The target was an NYN domain-containing protein from unclassified Elusimicrobiota, with the sequence: MRLYIVDGSNAVRRGDYDPRFPEMDEARHEEFLDRVTRAAEPLDGGILIQIFFDGPRRETFPVDTPVQVRFAFDGDADAGILDAVRYRMQSGKGVVVVTQDRDLADQVKEEGAKVIRFSEFETRLRERRA

The starting design was a 65-residue minibinder: SKRRRRIIMLKQAEDYVKEYKFLVKKKGPGIREEYIEYFKKNVVILGFTEEEVEILEKMLKEAIA

In silico complex, binder last:
């Protein structure tokens, strides 16, 4: 079973984030989560996805899907992502990290994880449909 | 090393306990069993052993009782 660890706030805050409009940021987080959850639903049993979001914490957690959500309490989610990668690798299992943050990508590659861009991740979800 | 693995496990456990407390406070105690099942699936994916899962589950149950 393949594990994807997704840098969710990196995904939703890349060129369109505007801190003057926090309600748009919330909507983008919800839209991204919904899009990934719908794409992953037919693939339940074949893949598992953890989406990490930066703080502040939100009330949403998906159940009954291959998608799980983690939130940072104090700032960004990088430390949590690194810990999850380290623990996965110590169990002798592979992990694919989805991020376009160069520093995080370098750190998780050093831990032995593979890194892909968001467009590749979305393509993999689409192509894995039965 | 076993010491490094235990440190990382406990750091992740702290995050899960915080998340659990937050969700129970916001959504009410009715979500407790649902969250624990979600948690167990999550940590198995991350490579926690069955023994580690039992320890962490006990930590969650004791955090709110």
């Amino acid at each position: 079973m393949r594990l994807y660890i997704v840098d969710g706030s990196n995904a939703v805050r890349r060129g369109d984030y505007d801190p003057r409009f926090p309600e748009m940021d919330e909507a983008r987080h919800e839209e991204f989560l919904d899009r990934v959850t719908r794409a992953a639903e037919p693939l339940d049993g074949g893949i598992l996805i953890q989406i990490f979001f930066d703080g502040p914490r939100r009330e949403t957690f998906p159940v009954d899907t291959p998608v799980q959500v983690r939130f940072a309490f104090d700032g960004d989610a990088d430390a949590g992502i690194l810990d999850a990668v380290r623990y996965r690798m110590q169990s002798g299992k592979g992990v694919v990290v989805v991020t376009q943050d160069r520093d995080l990508a370098d750190q998780v590659k050093e831990e032995g994880a593979k890194v892909i861009r968001f467009s590749e991740f979305e393509t993999r979800l689409r192509e894995r449909r039965a | 090393s076993k010491r490094r693995r235990r440190i990382i496990m406990l750091k992740q456990a702290e995050d899960y306990v915080k998340e659990y407390k937050f969700l129970v406070k916001k959504k009410g105690p009715g979500i407790r069993e649902e969250y624990i099942e979600y948690f167990k699936k999550n940590v198995v994916i991350l490579g926690f052993t069955e023994e580690e899962v039992e320890i962490l589950e006990k930590m969650l149950k004791e955090a709110i009782a």

All structures were computed, and every effect on binding was judged from a modelled interface rather than measured.

The site ran from a target helix bearing Asp83, Arg86 and Tyr87, across strands bearing Gln50, Gln68 and Arg70, to a loop bearing Arg57, Glu59 and Phe61. The binder's first helix spanned this surface, its second lay against the strands and neighboring residues, and the following loop and third helix approached the target's Tyr87. Each round began from the best design so far, called the parent sequence.

Round 1 changed the binder's arginine 4 to glutamate. The arginine, in the first helix, lay near the target's similarly charged Arg86. Following this change, the binder was predicted to bind about as strongly as before. Glu4 only grazed the target's Gln90, and the repulsion it removed had probably mattered little. The parent sequence was kept.

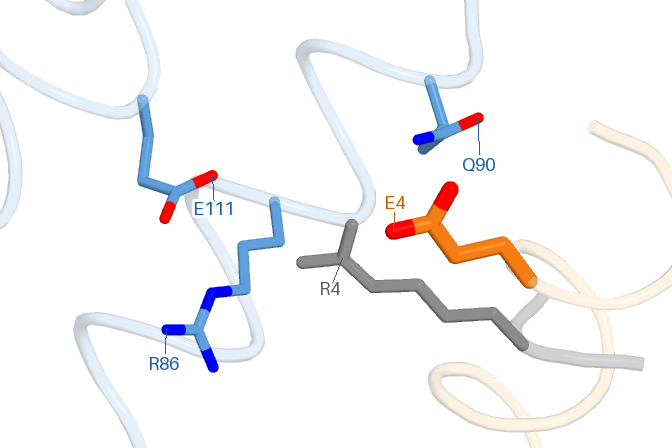
Arginine 4 to glutamate, with the old side chain gray, the new one orange, and target residues Arg86, Gln90 and Glu111 blue. Only one of the repeated predictions is pictured each time, with dashes for its possible hydrogen bonds; the text counts only contacts that most of the models share.

Round 2 changed lysine 11 to arginine and asparagine 42 to glutamine. Lys11, in the first helix, formed a salt bridge with the target's Asp83; Asn42, in the second, hydrogen-bonded to its Gln50 and Gln68. Carrying both changes, the binder was expected to attach more firmly, and it became the parent sequence. Arg11 kept the bridge and also packed against Asp83, though near the target's positive Arg86, while Gln42 rested on Gln68 without the former hydrogen bonds. Arginine's broad charged group may have helped, but neither change was tested alone.

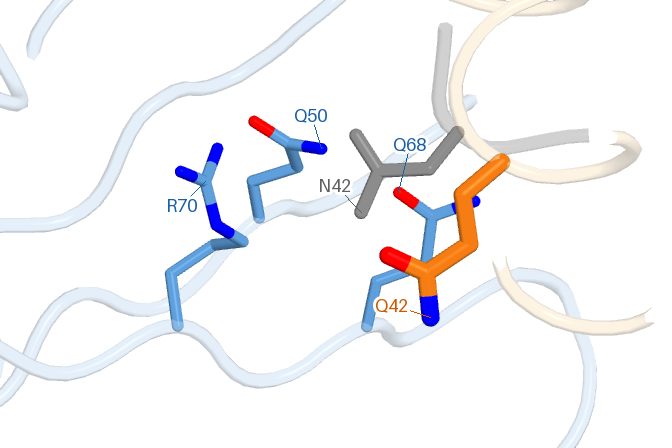
Asparagine 42 to glutamine, beside target residues Gln50, Gln68 and Arg70.

Round 3 changed glutamate 19 to isoleucine in the first helix and leucine 46 to phenylalanine in the second. In the parent sequence, these residues lay against the target's Phe71 and Gln50, respectively. The mutant was computationally classified as affinity-reducing and was discarded. It could not be placed reliably on the target, so contacts offered no explanation.

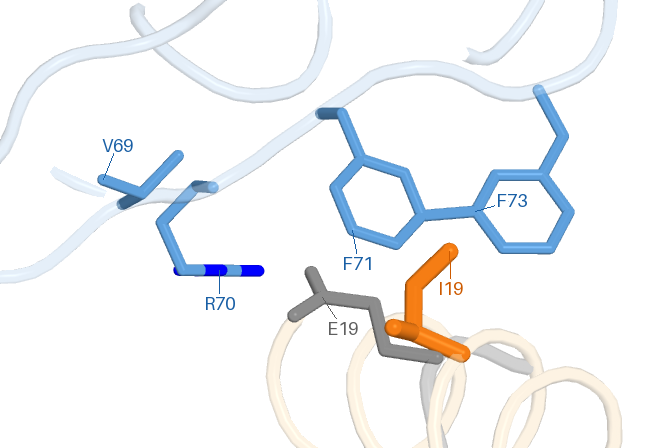
Glutamate 19 to isoleucine, overlaid on the parent's pose near target residues Val69, Arg70, Phe71 and Phe73.

Round 4 changed only glutamate 19 to valine, again at the contact with the target's Phe71. Following this change, the binder was predicted to bind far more weakly, so Glu19 stayed. No dependable arrangement emerged. Valine is short, uncharged and branched near the backbone, so it may have sacrificed reach, polar interactions or helix stability.

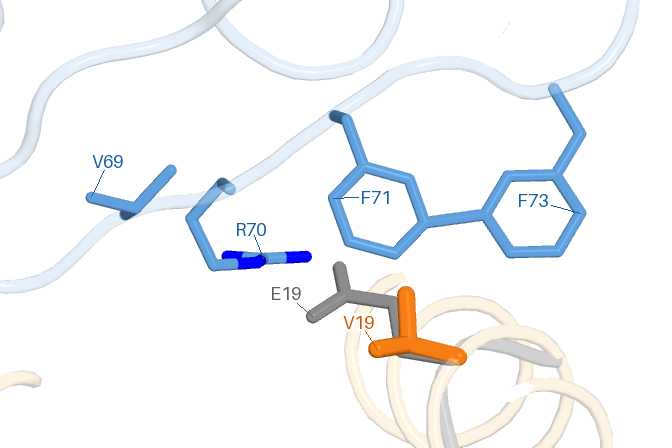
Glutamate 19 to valine, overlaid on the parent's pose near target residues Val69, Arg70, Phe71 and Phe73.

Round 5 changed phenylalanine 48 to lysine, in the binder loop that leaned on the target's Tyr87. Carrying lysine, the binder was expected to attach less firmly, and the change was dropped. Lys48 still touched Tyr87. Elsewhere, the binder's Ile45 gained the target's Gln68, while its Gln12 lost the target's Asp83. A long, charged side chain may have fitted poorly beside the aromatic ring.

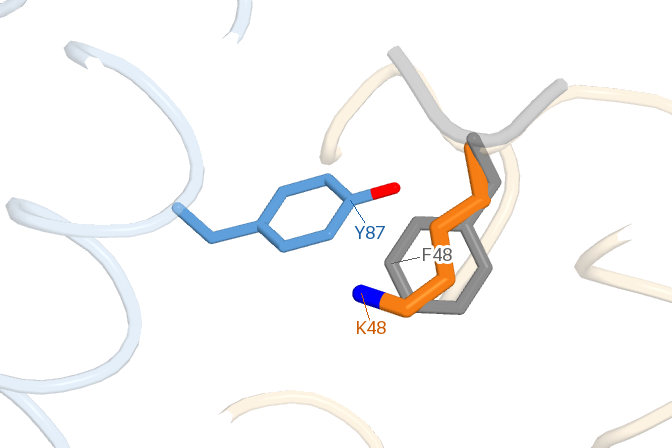
Phenylalanine 48 to lysine, beside the target's Tyr87.

Round 6 changed glutamine 12 to tyrosine and leucine 46 to glutamate. Gln12, in the first helix, contacted the target's Asp83 and Tyr87, and Leu46 its Gln50. The prediction classed this mutant as affinity-reducing, and it was set aside. Its placement was uncertain. Burying a charge at 46 or crowding a ring into 12 could each have been costly.

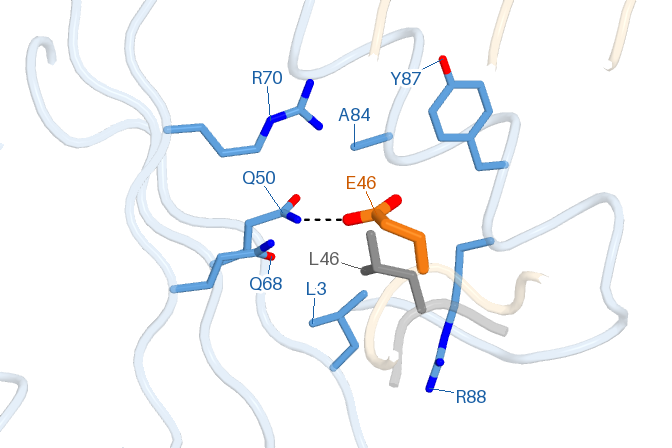
Leucine 46 to glutamate, among target residues including Gln50, Ala84 and Tyr87.

Round 7 changed arginine 11 to glycine and glutamate 19 to threonine. Arg11 bridged to the target's Asp83, and Glu19 touched its Phe71. Following these changes, predicted binding was far weaker, and the parent sequence stood. The complex could not be modelled with confidence. Glycine cannot form the salt bridge, and both replacements favor helices less, which may have unsettled the first helix.

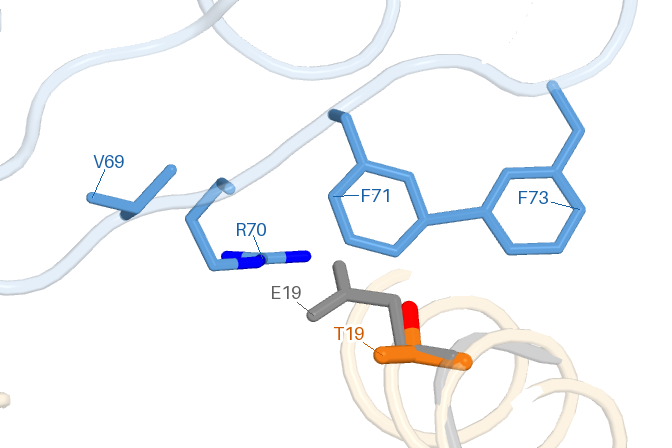
Glutamate 19 to threonine, overlaid on the parent's pose near target residues Val69, Arg70, Phe71 and Phe73.

Round 8 changed arginine 11 to glutamate and isoleucine 45 to asparagine. Arg11 paired with the target's Asp83, while Ile45, in the second helix, lay on its Leu48. Carrying this pair, the binder was expected to attach less firmly, and neither change was retained. The new contacts were uncertain, although repulsion between Glu11 and Asp83 was a plausible cause.

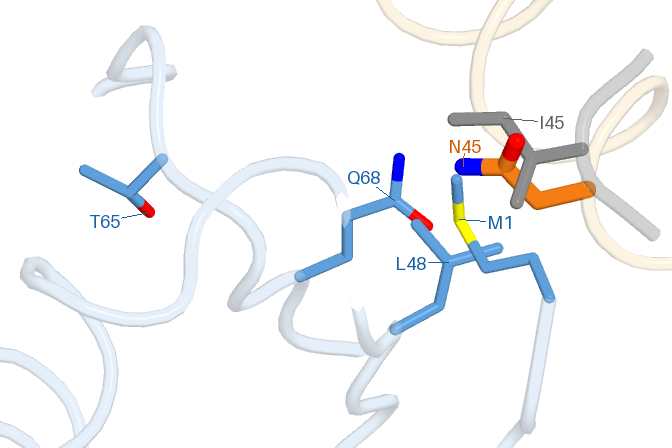
Isoleucine 45 to asparagine, near target residues Met1, Leu48, Thr65 and Gln68.

Round 9 changed phenylalanine 48 to alanine, at the loop's contact with the target's Tyr87. The mutant was computationally classified as strongly affinity-enhancing and became the parent sequence. Ala48 still touched Tyr87, and the binder's Leu46 now reached that ring too, although its Arg5 lost a hydrogen bond there. The binder's Gln12 gained a hydrogen bond to the target's Arg70. Since alanine outperformed both phenylalanine and lysine, a small side chain probably let the binder settle more closely around Tyr87.

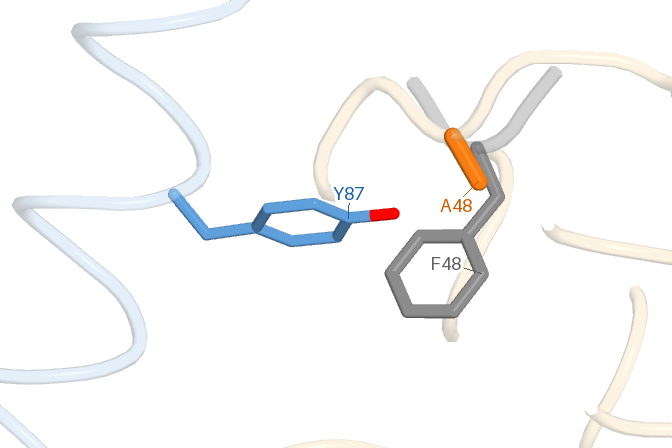
Phenylalanine 48 to alanine, beside the target's Tyr87.

Round 10 changed arginine 11 to phenylalanine and alanine 48 to phenylalanine. The old residues met the target's Asp83 and Tyr87, respectively. Following these changes, the binder was predicted to bind far more weakly, and both were discarded. No trustworthy placement was found. Restoring bulk at 48 presumably undid the previous gain, and removing the charge at 11 may have added to the cost.

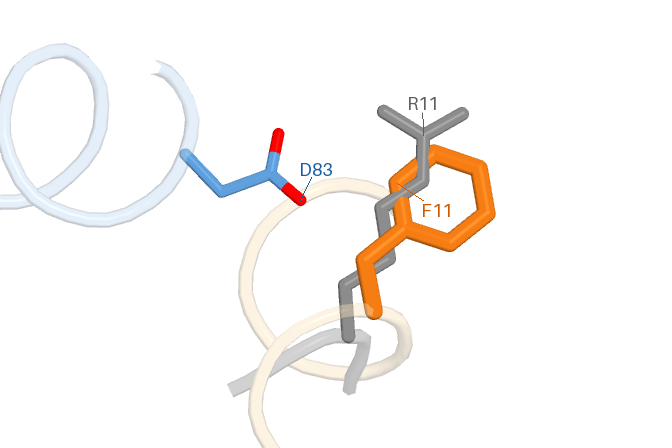
Arginine 11 to phenylalanine, beside the target's Asp83.

Round 11 changed leucine 56 to methionine, at a third-helix position without consistent target contact. Carrying methionine, the binder was expected to attach more firmly, and it became the parent sequence. Met56 merely brushed the target's Tyr87. The binder's Arg5 gained a hydrogen bond to the Tyr87 backbone, and its Ile8 and Tyr38 met the target's Asp83 and Gln68, respectively. The salt bridge from the binder's Asp15 to the target's Arg70 disappeared. The benefit seemed indirect, perhaps arising as flexible methionine adjusted the packing of the helices.

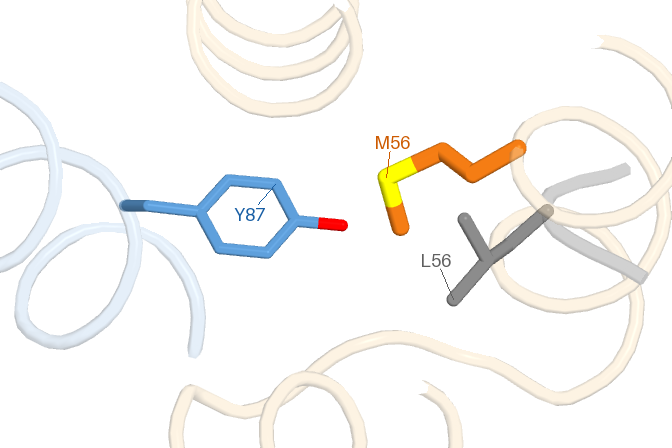
Leucine 56 to methionine, near the target's Tyr87.

Round 12 changed glutamine 12 to methionine and isoleucine 45 to glycine. Gln12 hydrogen-bonded to the target's Arg70 and touched Asp83 and Tyr87. Ile45 lay on the target's Leu3 and Leu48, with a backbone hydrogen bond to Arg88. The prediction classed the mutant as affinity-enhancing, and both changes were carried forward. Met12 kept the packing without the hydrogen bond, whereas Gly45 kept only the backbone bond. The binder's Leu23 and Glu34 gained contacts with the target's Glu59 and Val63, respectively. Methionine may have suited the face of Tyr87, but its contribution could not be separated from glycine's.

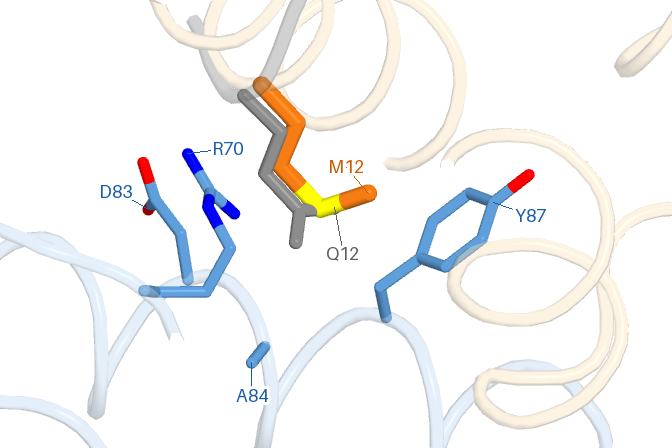
Glutamine 12 to methionine, among target residues Arg70, Asp83, Ala84 and Tyr87.

Round 13 changed arginine 11 to isoleucine and phenylalanine 22 to glutamate. Arg11 bridged to the target's Asp83, and Phe22, farther along the first helix, covered its Arg57, Arg58 and Glu59. Following these changes, predicted binding was weaker, and the parent sequence remained. Ile11 scarcely reached Asp83, and Glu22 lay against the target's Phe73 instead of that stretch of loop. A new salt bridge from the binder's Arg4 to the target's Glu111 apparently did not offset these losses.

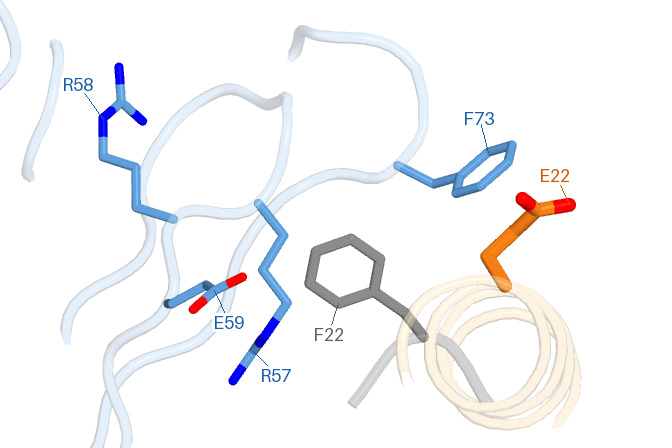
Phenylalanine 22 to glutamate, near target residues Arg57, Arg58, Glu59 and Phe73.

Round 14 changed arginine 11 to lysine and lysine 27 to phenylalanine. The old first-helix residues formed salt bridges with the target's Asp83 and Glu59, respectively. Carrying both changes, the binder was expected to attach less firmly, and neither was kept. Lys11 preserved its bridge, while Phe27 rested on the target's Thr60 and Phe61. The binder's Phe22 and Leu23 also parted from Glu59, suggesting that a looser hold on this acidic residue contributed.

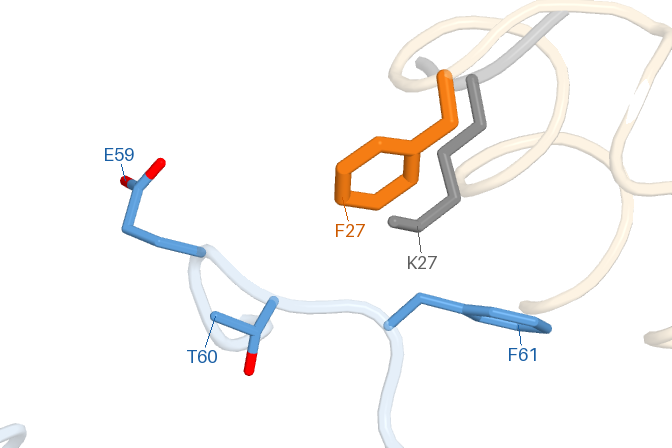
Lysine 27 to phenylalanine, beside target residues Glu59, Thr60 and Phe61.

Round 15 changed isoleucine 8 to leucine and phenylalanine 22 to alanine, both in the first helix. Ile8 touched the target's Asp83, Arg86 and Tyr87, and Phe22 its loop from Arg57 to Glu59. The mutant was computationally classified as affinity-reducing and was dropped. Leu8 kept the same partners, but Ala22 made no lasting contact, and the binder's Tyr16 lost its hydrogen bond to the target's Arg70. Removal of the ring seemed the likelier cause.

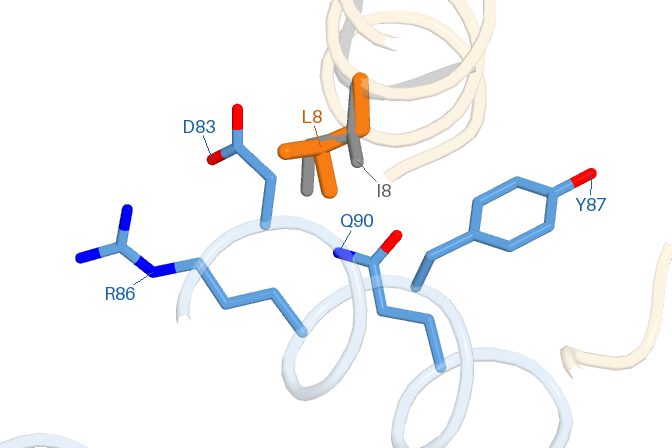
Isoleucine 8 to leucine, among target residues Asp83, Arg86, Tyr87 and Gln90.

Round 16 changed glutamate 19 to tryptophan and tyrosine 38 to phenylalanine. Glu19 now bridged to the target's Arg57. Tyr38, in the second helix, touched the target's Phe61, Pro62 and Gln68 and hydrogen-bonded to its Val69 backbone. Following these changes, the binder was predicted to bind far more weakly, and both were rejected. Trp19 lay on the target's Phe71 and Phe73, while Phe38 retained only Phe61. Aromatic packing apparently could not replace the lost polar interactions.

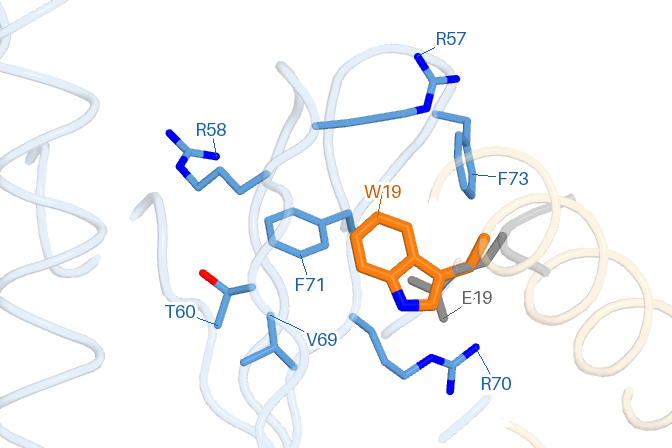
Glutamate 19 to tryptophan, among target residues including Arg57, Phe71 and Phe73.

Round 17 changed arginine 4 to methionine and glutamate 34 to asparagine. Arg4 grazed the target's Gln90, while Glu34, in the second helix, touched its Phe61 and Val63. Carrying this pair, the binder was expected to attach less firmly, so the parent sequence stood. Met4 remained peripheral, and Asn34 lost Val63. The binder's Phe22 and Lys27 also shed loop contacts, although its Lys26 and Tyr35 gained others. The shorter asparagine may have shifted the fit against the target's loop.

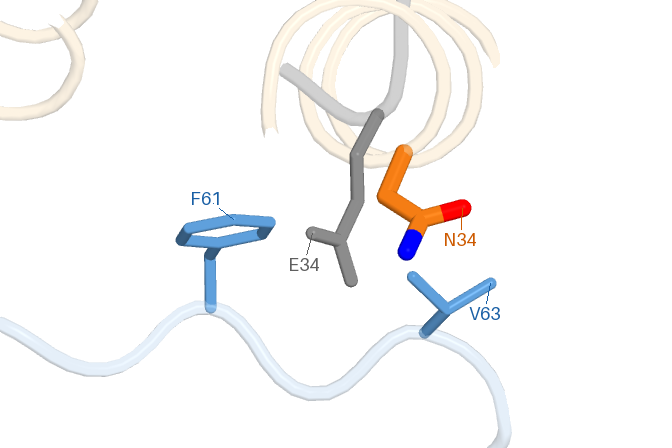
Glutamate 34 to asparagine, beside target residues Phe61 and Val63.

The best design overall came from round 12 and was predicted to bind far more strongly than the starting design. It had acquired Arg11, Met12, Gln42, Gly45, Ala48 and Met56: SKRRRRIIMLRMAEDYVKEYKFLVKKKGPGIREEYIEYFKKQVVGLGATEEEVEIMEKMLKEAIA

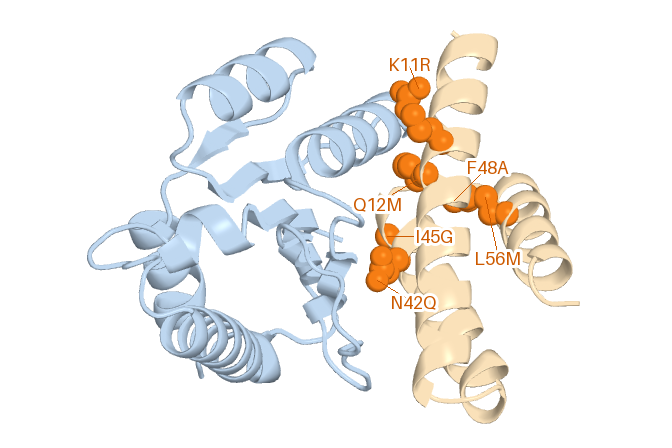
The final complex, with the target pale blue, the binder pale orange, and side chains differing from the start shown as orange spheres.

The predictions favored a binder that surrounded the target's Tyr87 with nonpolar side chains, here Ile8, Met9, Met12, Leu46 and Ala48, edged by hydrogen bonds from Arg5 and Glu52. The clearest preferences, each isolated by a single change, were a small residue at binder position 48, methionine over leucine at 56, and glutamate over valine at 19.

Less certainly, they favored complementary charges: the binder's Arg11, Glu19 and Lys27 opposite the target's Asp83, Arg57 and Glu59, respectively. An aromatic ring at binder position 22 covered the target's loop, and tyrosines at 16 and 38 supplied hydrogen bonds to its strands. Position 45 could serve through its backbone alone. The modelled results argued against long or bulky side chains at 48, replacing glutamate at 19, removing the positive charge at 11 or 27, and stripping the ring from 22, although the evidence at 11, 22 and 27 came only from paired changes.